Reading the mutations in a minibinder against a DUF1573 protein

The target is a DUF1573 domain-containing protein from a Flavobacteriaceae bacterium.

Target sequence: MKNVVCLLMLFTGSLLIAQEKNTDISGVFEFETETIDYGKILQNEDGYREFKFKNIGNAPITISNIKSSCGCSVAEKPSKPIMPGENGSIRVKYDTYRLGGFSKTFMIRSDAQDNLKKVRIKGNVVSSAIAQN

Starting binder: YHYRPRIPLSRRQRRLFRRFQRKFVRRGGSRRLFRRVMRRLDRLVESGEYDDETLEFLVDNDDFFNDFVDDVAQ

Backbone model:
């Protein structure tokens, strides 16, 4: 009796598995924000920021690399896959020695649905003398 | 605007460089800036820092493209 029910569930499970192969199976980024505005900051202030996200898809997300539009900014990717429903983050650093307004773009390469995800940073770095006035 | 790559380019890379050049013409800029931008791009491709997929993203994404050009311009 129980063995027959288990076999029927296996057959039904096989059909559902075949159906699921025809559905979208992917990781999906849900970022808290896709743009971080540093605002006005002092020269040499902490340039680190975090892009926080959740995997709202049905497959793991593996980030393979992250490219910046300039050498003045870098990104640190997670080393492990982000499982479905799990939170993850990408840590970026801007070189806050560089004075003035900035806008930079990062390309996040992954196996997620949006496999070339874009995030941006912007801000304005001012000198300590200007900021005190 | 004319730029001659210093390295042999694949068929895909030649297409992407032509698309980059067209995008730069639409954006506008000086011939000096164009040469500086193209030299930077040529070096990144030559070194392998920008692979074909990154190069395609650069061409296809306006924000990435404009930020790249602006970084060269200072």
């Amino acid at each position: 009796m129980k063995n027959v029910v288990c076999l029927l569930m296996l057959f039904t499970g096989s059909l559902l598995i075949a159906q699921e192969k025809n559905t979208d199976i992917s990781g999906v980024f849900e970022f808290e924000t896709e743009t971080i505005d540093y605002g006005k900051i002092l020269q040499n202030e902490d340039g680190y920021r975090e892009f926080k996200f959740k995997n709202i898809g049905n497959a793991p997300i593996t980030i393979s690399n992250i490219k910046s539009s300039c050498g003045c900014s870098v990104a640190e990717k997670p080393s492990k896959p982000i499982m479905p429903g799990e939170n993850g983050s990408i840590r970026v650093k801007y070189d806050t020695y560089r004075l003035g307004g900035f806008s930079k773009t990062f390309m996040i390469r992954s196996d997620a649905q949006d496999n070339l995800k874009k995030v941006r940073i912007k801000g304005n770095v001012v000198s300590s003398a200007i900021a005190q006035n | 605007y004319h730029y001659r790559p210093r390295i042999p380019l694949s068929r895909r890379q030649r297409r992407l460089f032509r698309r980059f050049q067209r995008k730069f013409v639409r954006r506008g800029g000086s011939r000096r800036l164009f040469r500086r931008v193209m030299r930077r791009l040529d070096r990144l491709v030559e070194s392998g820092e920008y692979d074909d997929e990154t190069l395609e993203f650069l061409v296809d994404n306006d924000d990435f493209f404009n930020d790249f050009v602006d970084d060269v311009a200072q």

Every structure and outcome here is computed, so each verdict reflects the score of a predicted interface and nothing is measured.

Step 1. Q: What happens with Y50W in a binder loop and E53W in helix 3? A: The modelled interface deteriorates, and the starting binder remains the working design. Y50 hydrogen-bonds to the backbone of target S68, whereas W50 only grazes K67 and S68. W53 still rests against target R109 and L116 but gives up the salt bridge to R109. Either loss could contribute.

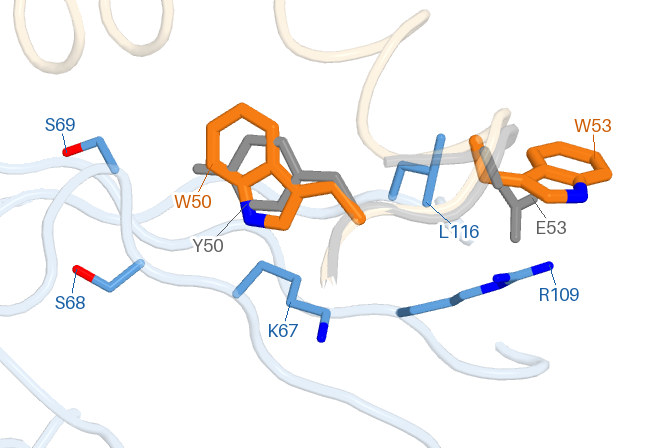
Y50W and E53W near target K67, S68, R109 and L116, with old side chains gray, new ones orange and target residues blue. Dashes in these pictures mark polar contacts in a single prediction; a bond that most other predictions lack is treated as absent in the text.

Step 2. Q: How do F64M and D71A, both in helix 4, fare? A: The pair is far inferior by the score and is dropped. F64 lies against target S68, S69, T105 and M107, while D71 forms salt bridges with R98 and K104. The variant has no reliable placement, so the missing ring and the missing charge are both suspects.

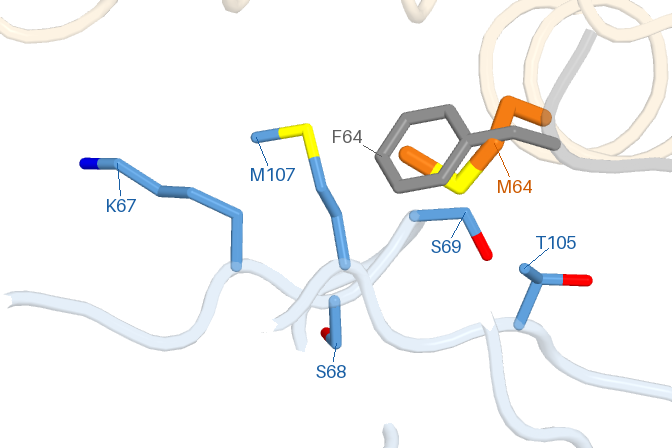
F64M beside target S68, S69, T105 and M107.

Step 3. Q: What does F57M do in helix 3? A: Predicted affinity falls sharply, and F57 stays. Its ring covers target M107 and L116, and with methionine the binding position becomes uncertain. Both side chains are hydrophobic, so this patch probably needs the breadth and rigidity of the ring.

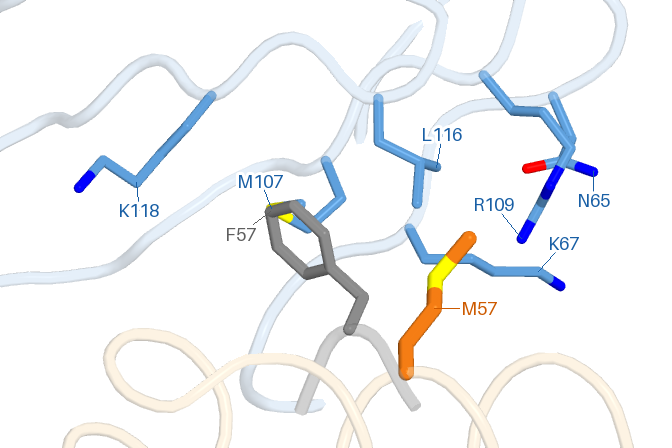
F57M beside target M107 and L116.

Step 4. Q: What follows from D67L in helix 4? A: The modelled interface deteriorates badly, leaving no trustworthy arrangement, and D67 is retained. This aspartate touches target K104, hydrogen-bonds to the side chain and backbone of T105, and pairs with R120. Leucine is similar in size but can make none of those polar bonds, which likely explains the result.

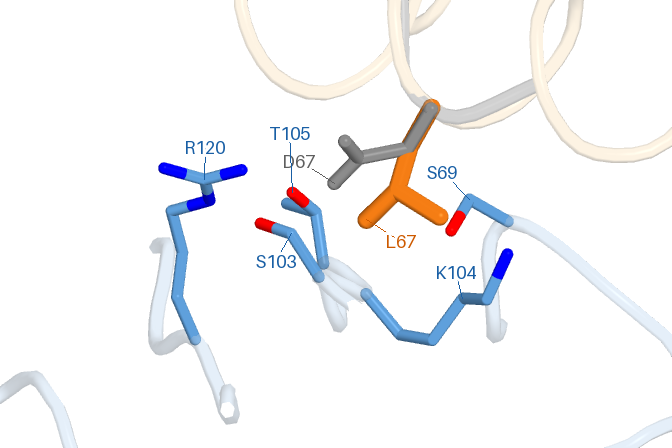
D67L laid onto the earlier design's pose, near target K104, T105 and R120.

Step 5. Q: What is the effect of T54E in helix 3? A: Predicted affinity is essentially unchanged, so T54 stays. Threonine sits against target K67 and M107 and hydrogen-bonds to R109. Glutamate keeps the packing and forms salt bridges with K67 and R109. Other contacts shift: binder D67 gains a hydrogen bond to S69, but Y50 loses its bond to S68 and D71 its bridge to R98. Gains and losses may cancel.

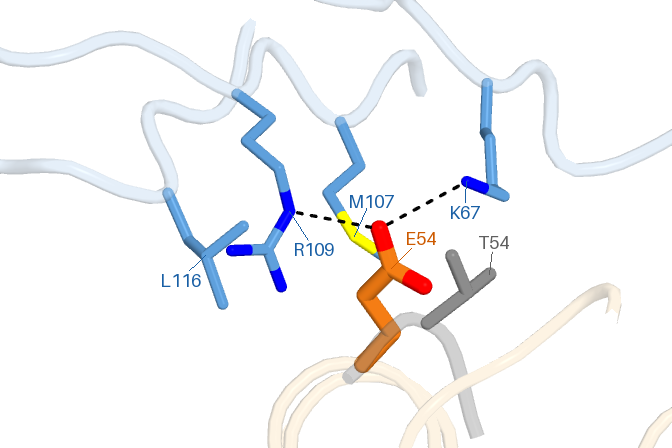
T54E among target K67, M107 and R109.

Step 6. Q: How does helix 4 respond to D63W with D67Y? A: Predicted affinity falls steeply, and neither is kept. D63 pairs with target K118 and lies against R120, which is also D67's partner. The variant finds no convincing position, plausibly because two bulky neutral rings replace two acids facing positive charges.

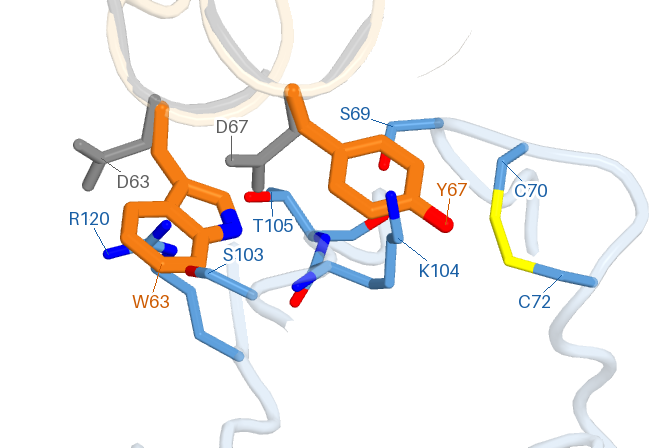
D63W and D67Y laid onto the earlier design's pose, near target K104, T105 and R120.

Step 7. Q: And D63W alone? A: This too is far inferior by the score, so D63 remains. Even with D67 intact, the binder cannot be placed with confidence. Tryptophan cannot form the salt bridge to target K118, and its bulk may be hard to accommodate.

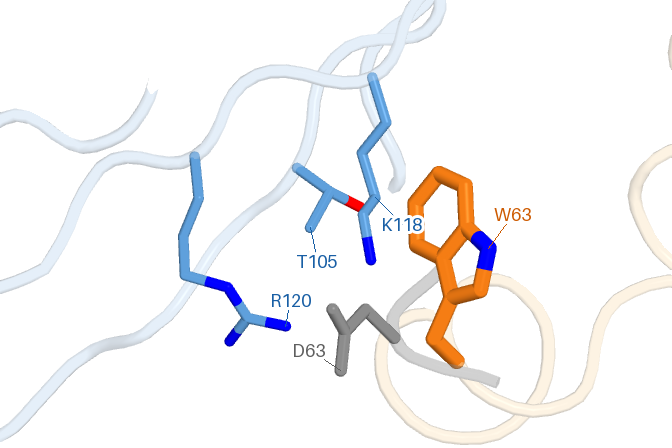
D63W near target K118 and R120.

Step 8. Q: What about D63Q? A: The modelled interface deteriorates, though less than with tryptophan, and the working design stands. Glutamine touches and hydrogen-bonds to target R120 but loses K118, while binder F64 slips off M107. Both substitutions at 63 remove a negative charge, suggesting that the charge itself matters.

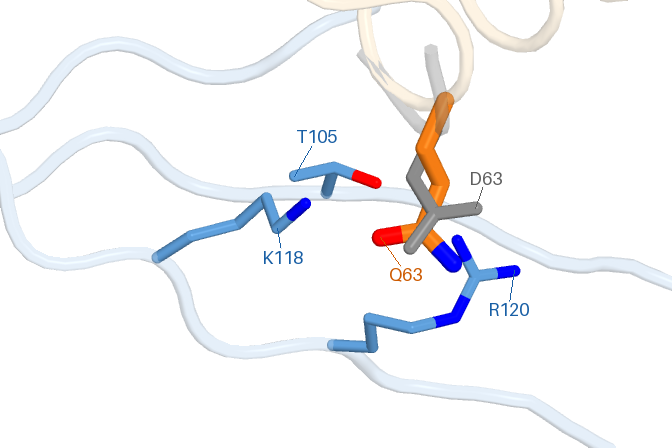
Target K118 and R120 beside D63Q.

Step 9. Q: What comes of N61Y, in the loop before helix 4, together with F64Q? A: Predicted affinity drops greatly, and both are discarded. N61 only brushes target K118, whereas F64 spans S68, S69, T105 and M107. Losing that ring is a plausible cause, but with no dependable model of the complex, the tyrosine cannot be cleared.

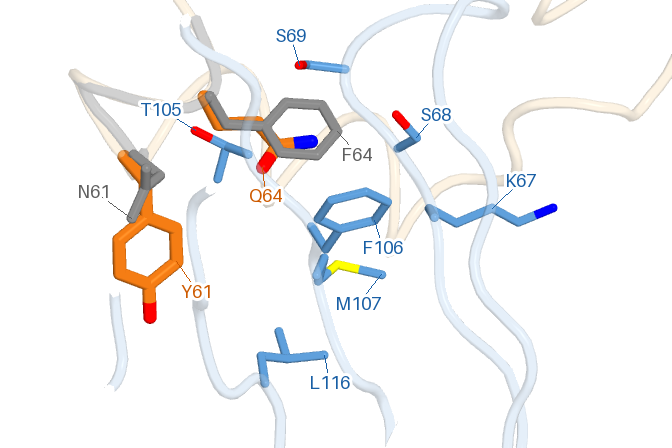
F64Q and N61Y laid onto the earlier design's pose, near target S68, S69, T105 and M107.

Step 10. Q: How do Y50L and D71E compare with the working design? A: They are far inferior by the score and are set aside. Leucine lacks the ring and hydroxyl of Y50, which bonds to the backbone of target S68. Glutamate preserves the charge facing R98 and K104 but lengthens its reach. The binder's placement is too uncertain to apportion the blame.

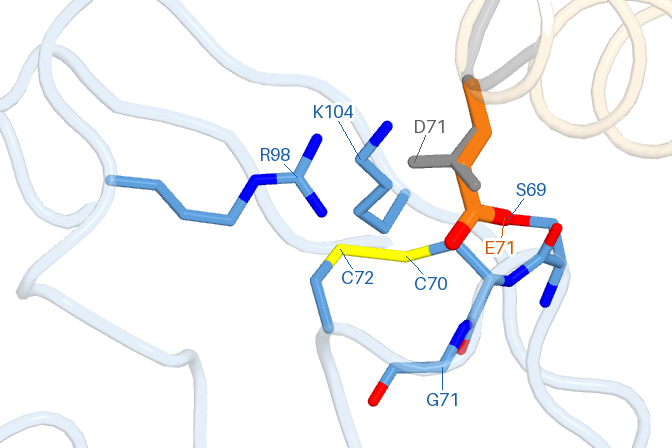
D71E laid onto the earlier design's pose, near target C70, R98 and K104.

Step 11. Q: What do F64E and F68D do in helix 4? A: The modelled interface deteriorates severely, with no credible placement, and both phenylalanines stay. F68 has only a glancing contact with target S69, while F64E puts a charge where a ring meets T105 and M107. Every variant lacking F64 fares very poorly, although each carries a second mutation.

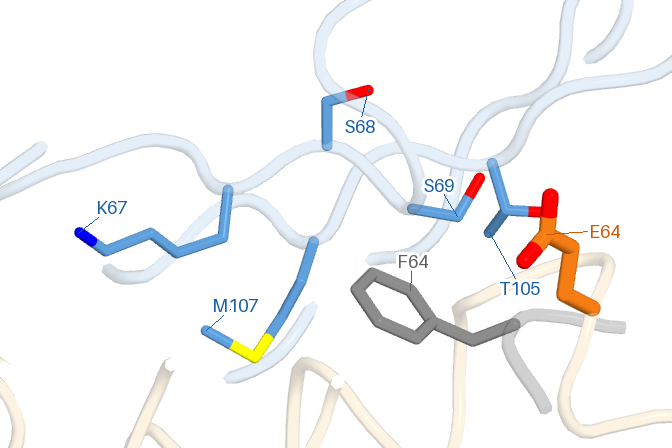
F64E laid onto the earlier design's pose, near target S69, T105 and M107.

Step 12. Q: What happens with N61D in the loop before helix 4? A: Predicted affinity rises, and this becomes the working design. Asparagine hardly reaches target K118, but aspartate settles against it and forms a salt bridge. The two side chains have nearly the same shape, so the added charge is the likely reason.

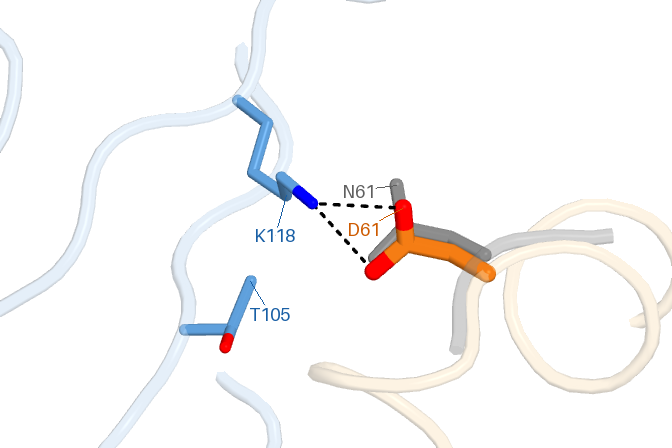
N61D beside target T105 and K118.

Step 13. Q: What is the effect of adding D42E in helix 2 and E53M in helix 3? A: The pair is superior by the score, and both are carried forward. Position 42 has no lasting target contact before or after. M53 gives up the salt bridge to target R109 but still lies against R109 and L116. Methionine may suit the leucine and the hydrocarbon stem of the arginine, though neither mutation is tested alone.

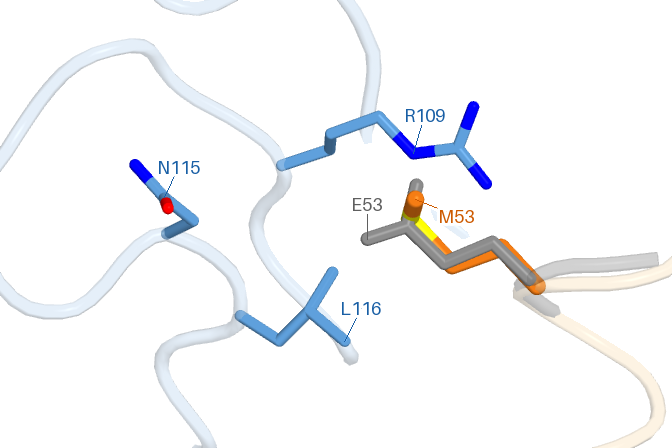
E53M beside target R109 and L116.

Step 14. Q: How does the working design respond to the loop mutation E49R with D71Y in helix 4? A: The modelled interface improves, and both are kept. R49 loses the salt bridge to target K67 but retains the backbone hydrogen bond. Y71 trades salt bridges with R98 and K104 for packing against R98, and still touches C70. Binder R40 now hydrogen-bonds to the backbone of C70, and L44 and Y50 meet G71. This broader hold on the target loop may outweigh the lost charge pairs.

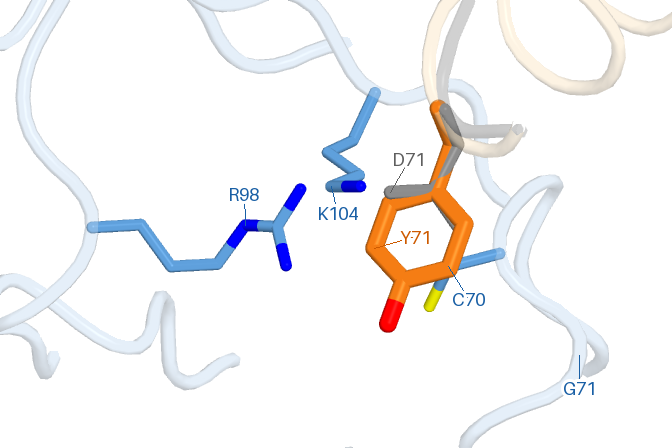
D71Y near target C70, G71, R98 and K104.

Step 15. Q: What does Y71D do, with R49 left in place? A: Predicted affinity falls, so Y71 stays. The salt bridges to target R98 and K104 return, but binder R40 loses C70, and L44 and Y50 lose G71. This single reversal shows that tyrosine contributes in this background, probably by helping the binder settle around that loop.

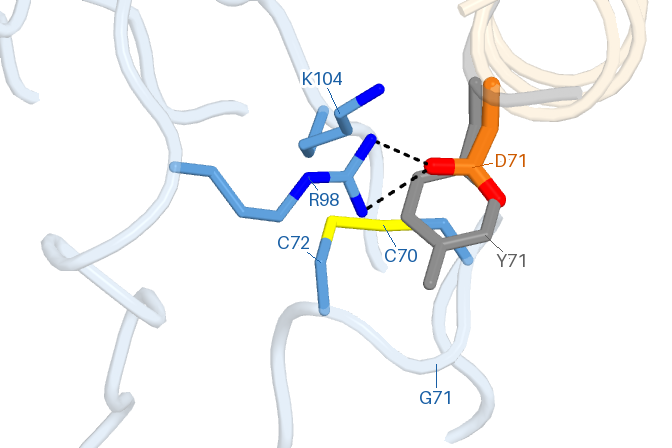
Y71D near target C70, G71, R98 and K104.

Step 16. Q: What follows from L44G in helix 2? A: The variant is far inferior by the score, and L44 is retained. Leucine rests on target G71, while glycine makes no lasting contact. Binder R40 also loses its bond to C70, and Y50 loses its hold on S68 and G71, although F64 gains contact with M107. Glycine removes a packing surface and may also loosen the helix.

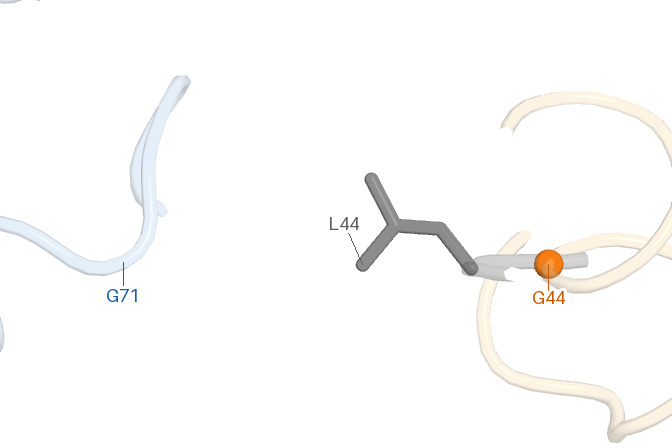
L44G beside target G71.

Step 17. Q: How do M53L in helix 3 and the loop mutation D61N fare together? A: Predicted affinity falls a long way, and neither is adopted. L53 touches target R109 and L116 as methionine does, but N61 gives up the salt bridge to K118. Binder Q74 gains a backbone hydrogen bond with target G101. Step 12 suggests the lost charge contributes, while leucine's share is unknown.

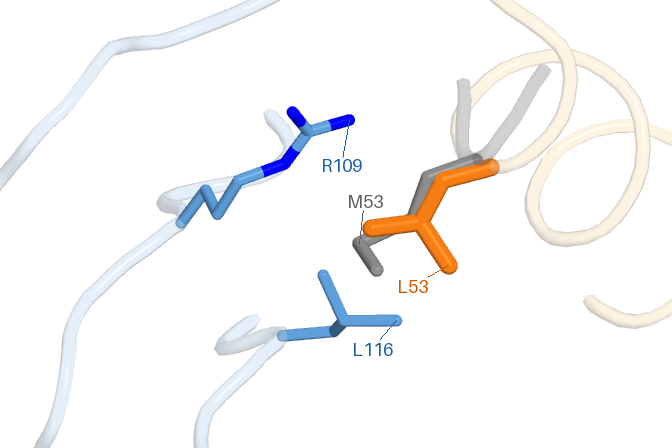
M53L beside target R109 and L116.

The best design overall comes from step 14 and carries D42E, E49R, E53M, N61D and D71Y. It is far superior to the start by the score, with a confidently predicted interface.

Final binder: YHYRPRIPLSRRQRRLFRRFQRKFVRRGGSRRLFRRVMRRLERLVESGRYDDMTLEFLVDDDDFFNDFVDYVAQ

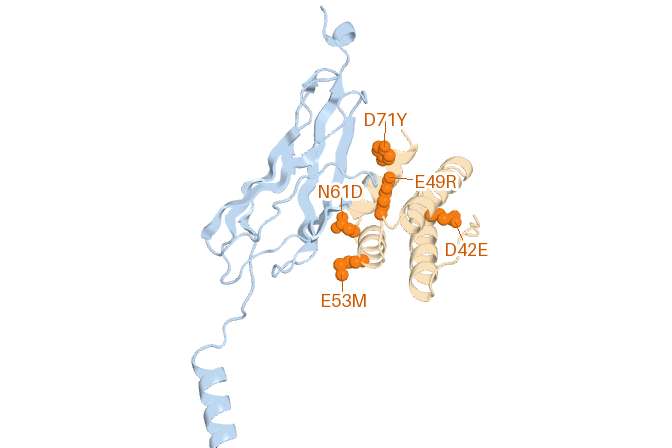
The final complex, with the target pale blue, the binder pale orange and side chains that differ from the start as orange spheres.

The predictions favor a hydrophobic center flanked by well-placed acids. Binder F57 should keep its ring over target M107 and L116. F64 appears to need its ring against S68, S69 and T105, though that evidence comes from double mutations. Aspartates are favored at binder 61, 63 and 67, where they meet target K118 and R120, with D67 also hydrogen-bonding to T105.

Around the target's C70 and G71 loop, the predictions favor packing from binder L44 and Y71, accompanied by hydrogen bonds from R40 and Y50 to the target backbone. Methionine at binder 53 fits against R109 and L116, and position 54 accepts threonine or glutamate.

The changes to avoid are removing the central rings, replacing the aspartates at 61, 63 or 67 with neutral residues, and putting glycine at 44. Extra salt bridges do not guarantee a predicted gain: they bring no net benefit at 54, and at 71 tyrosine outperforms the aspartate that forms them.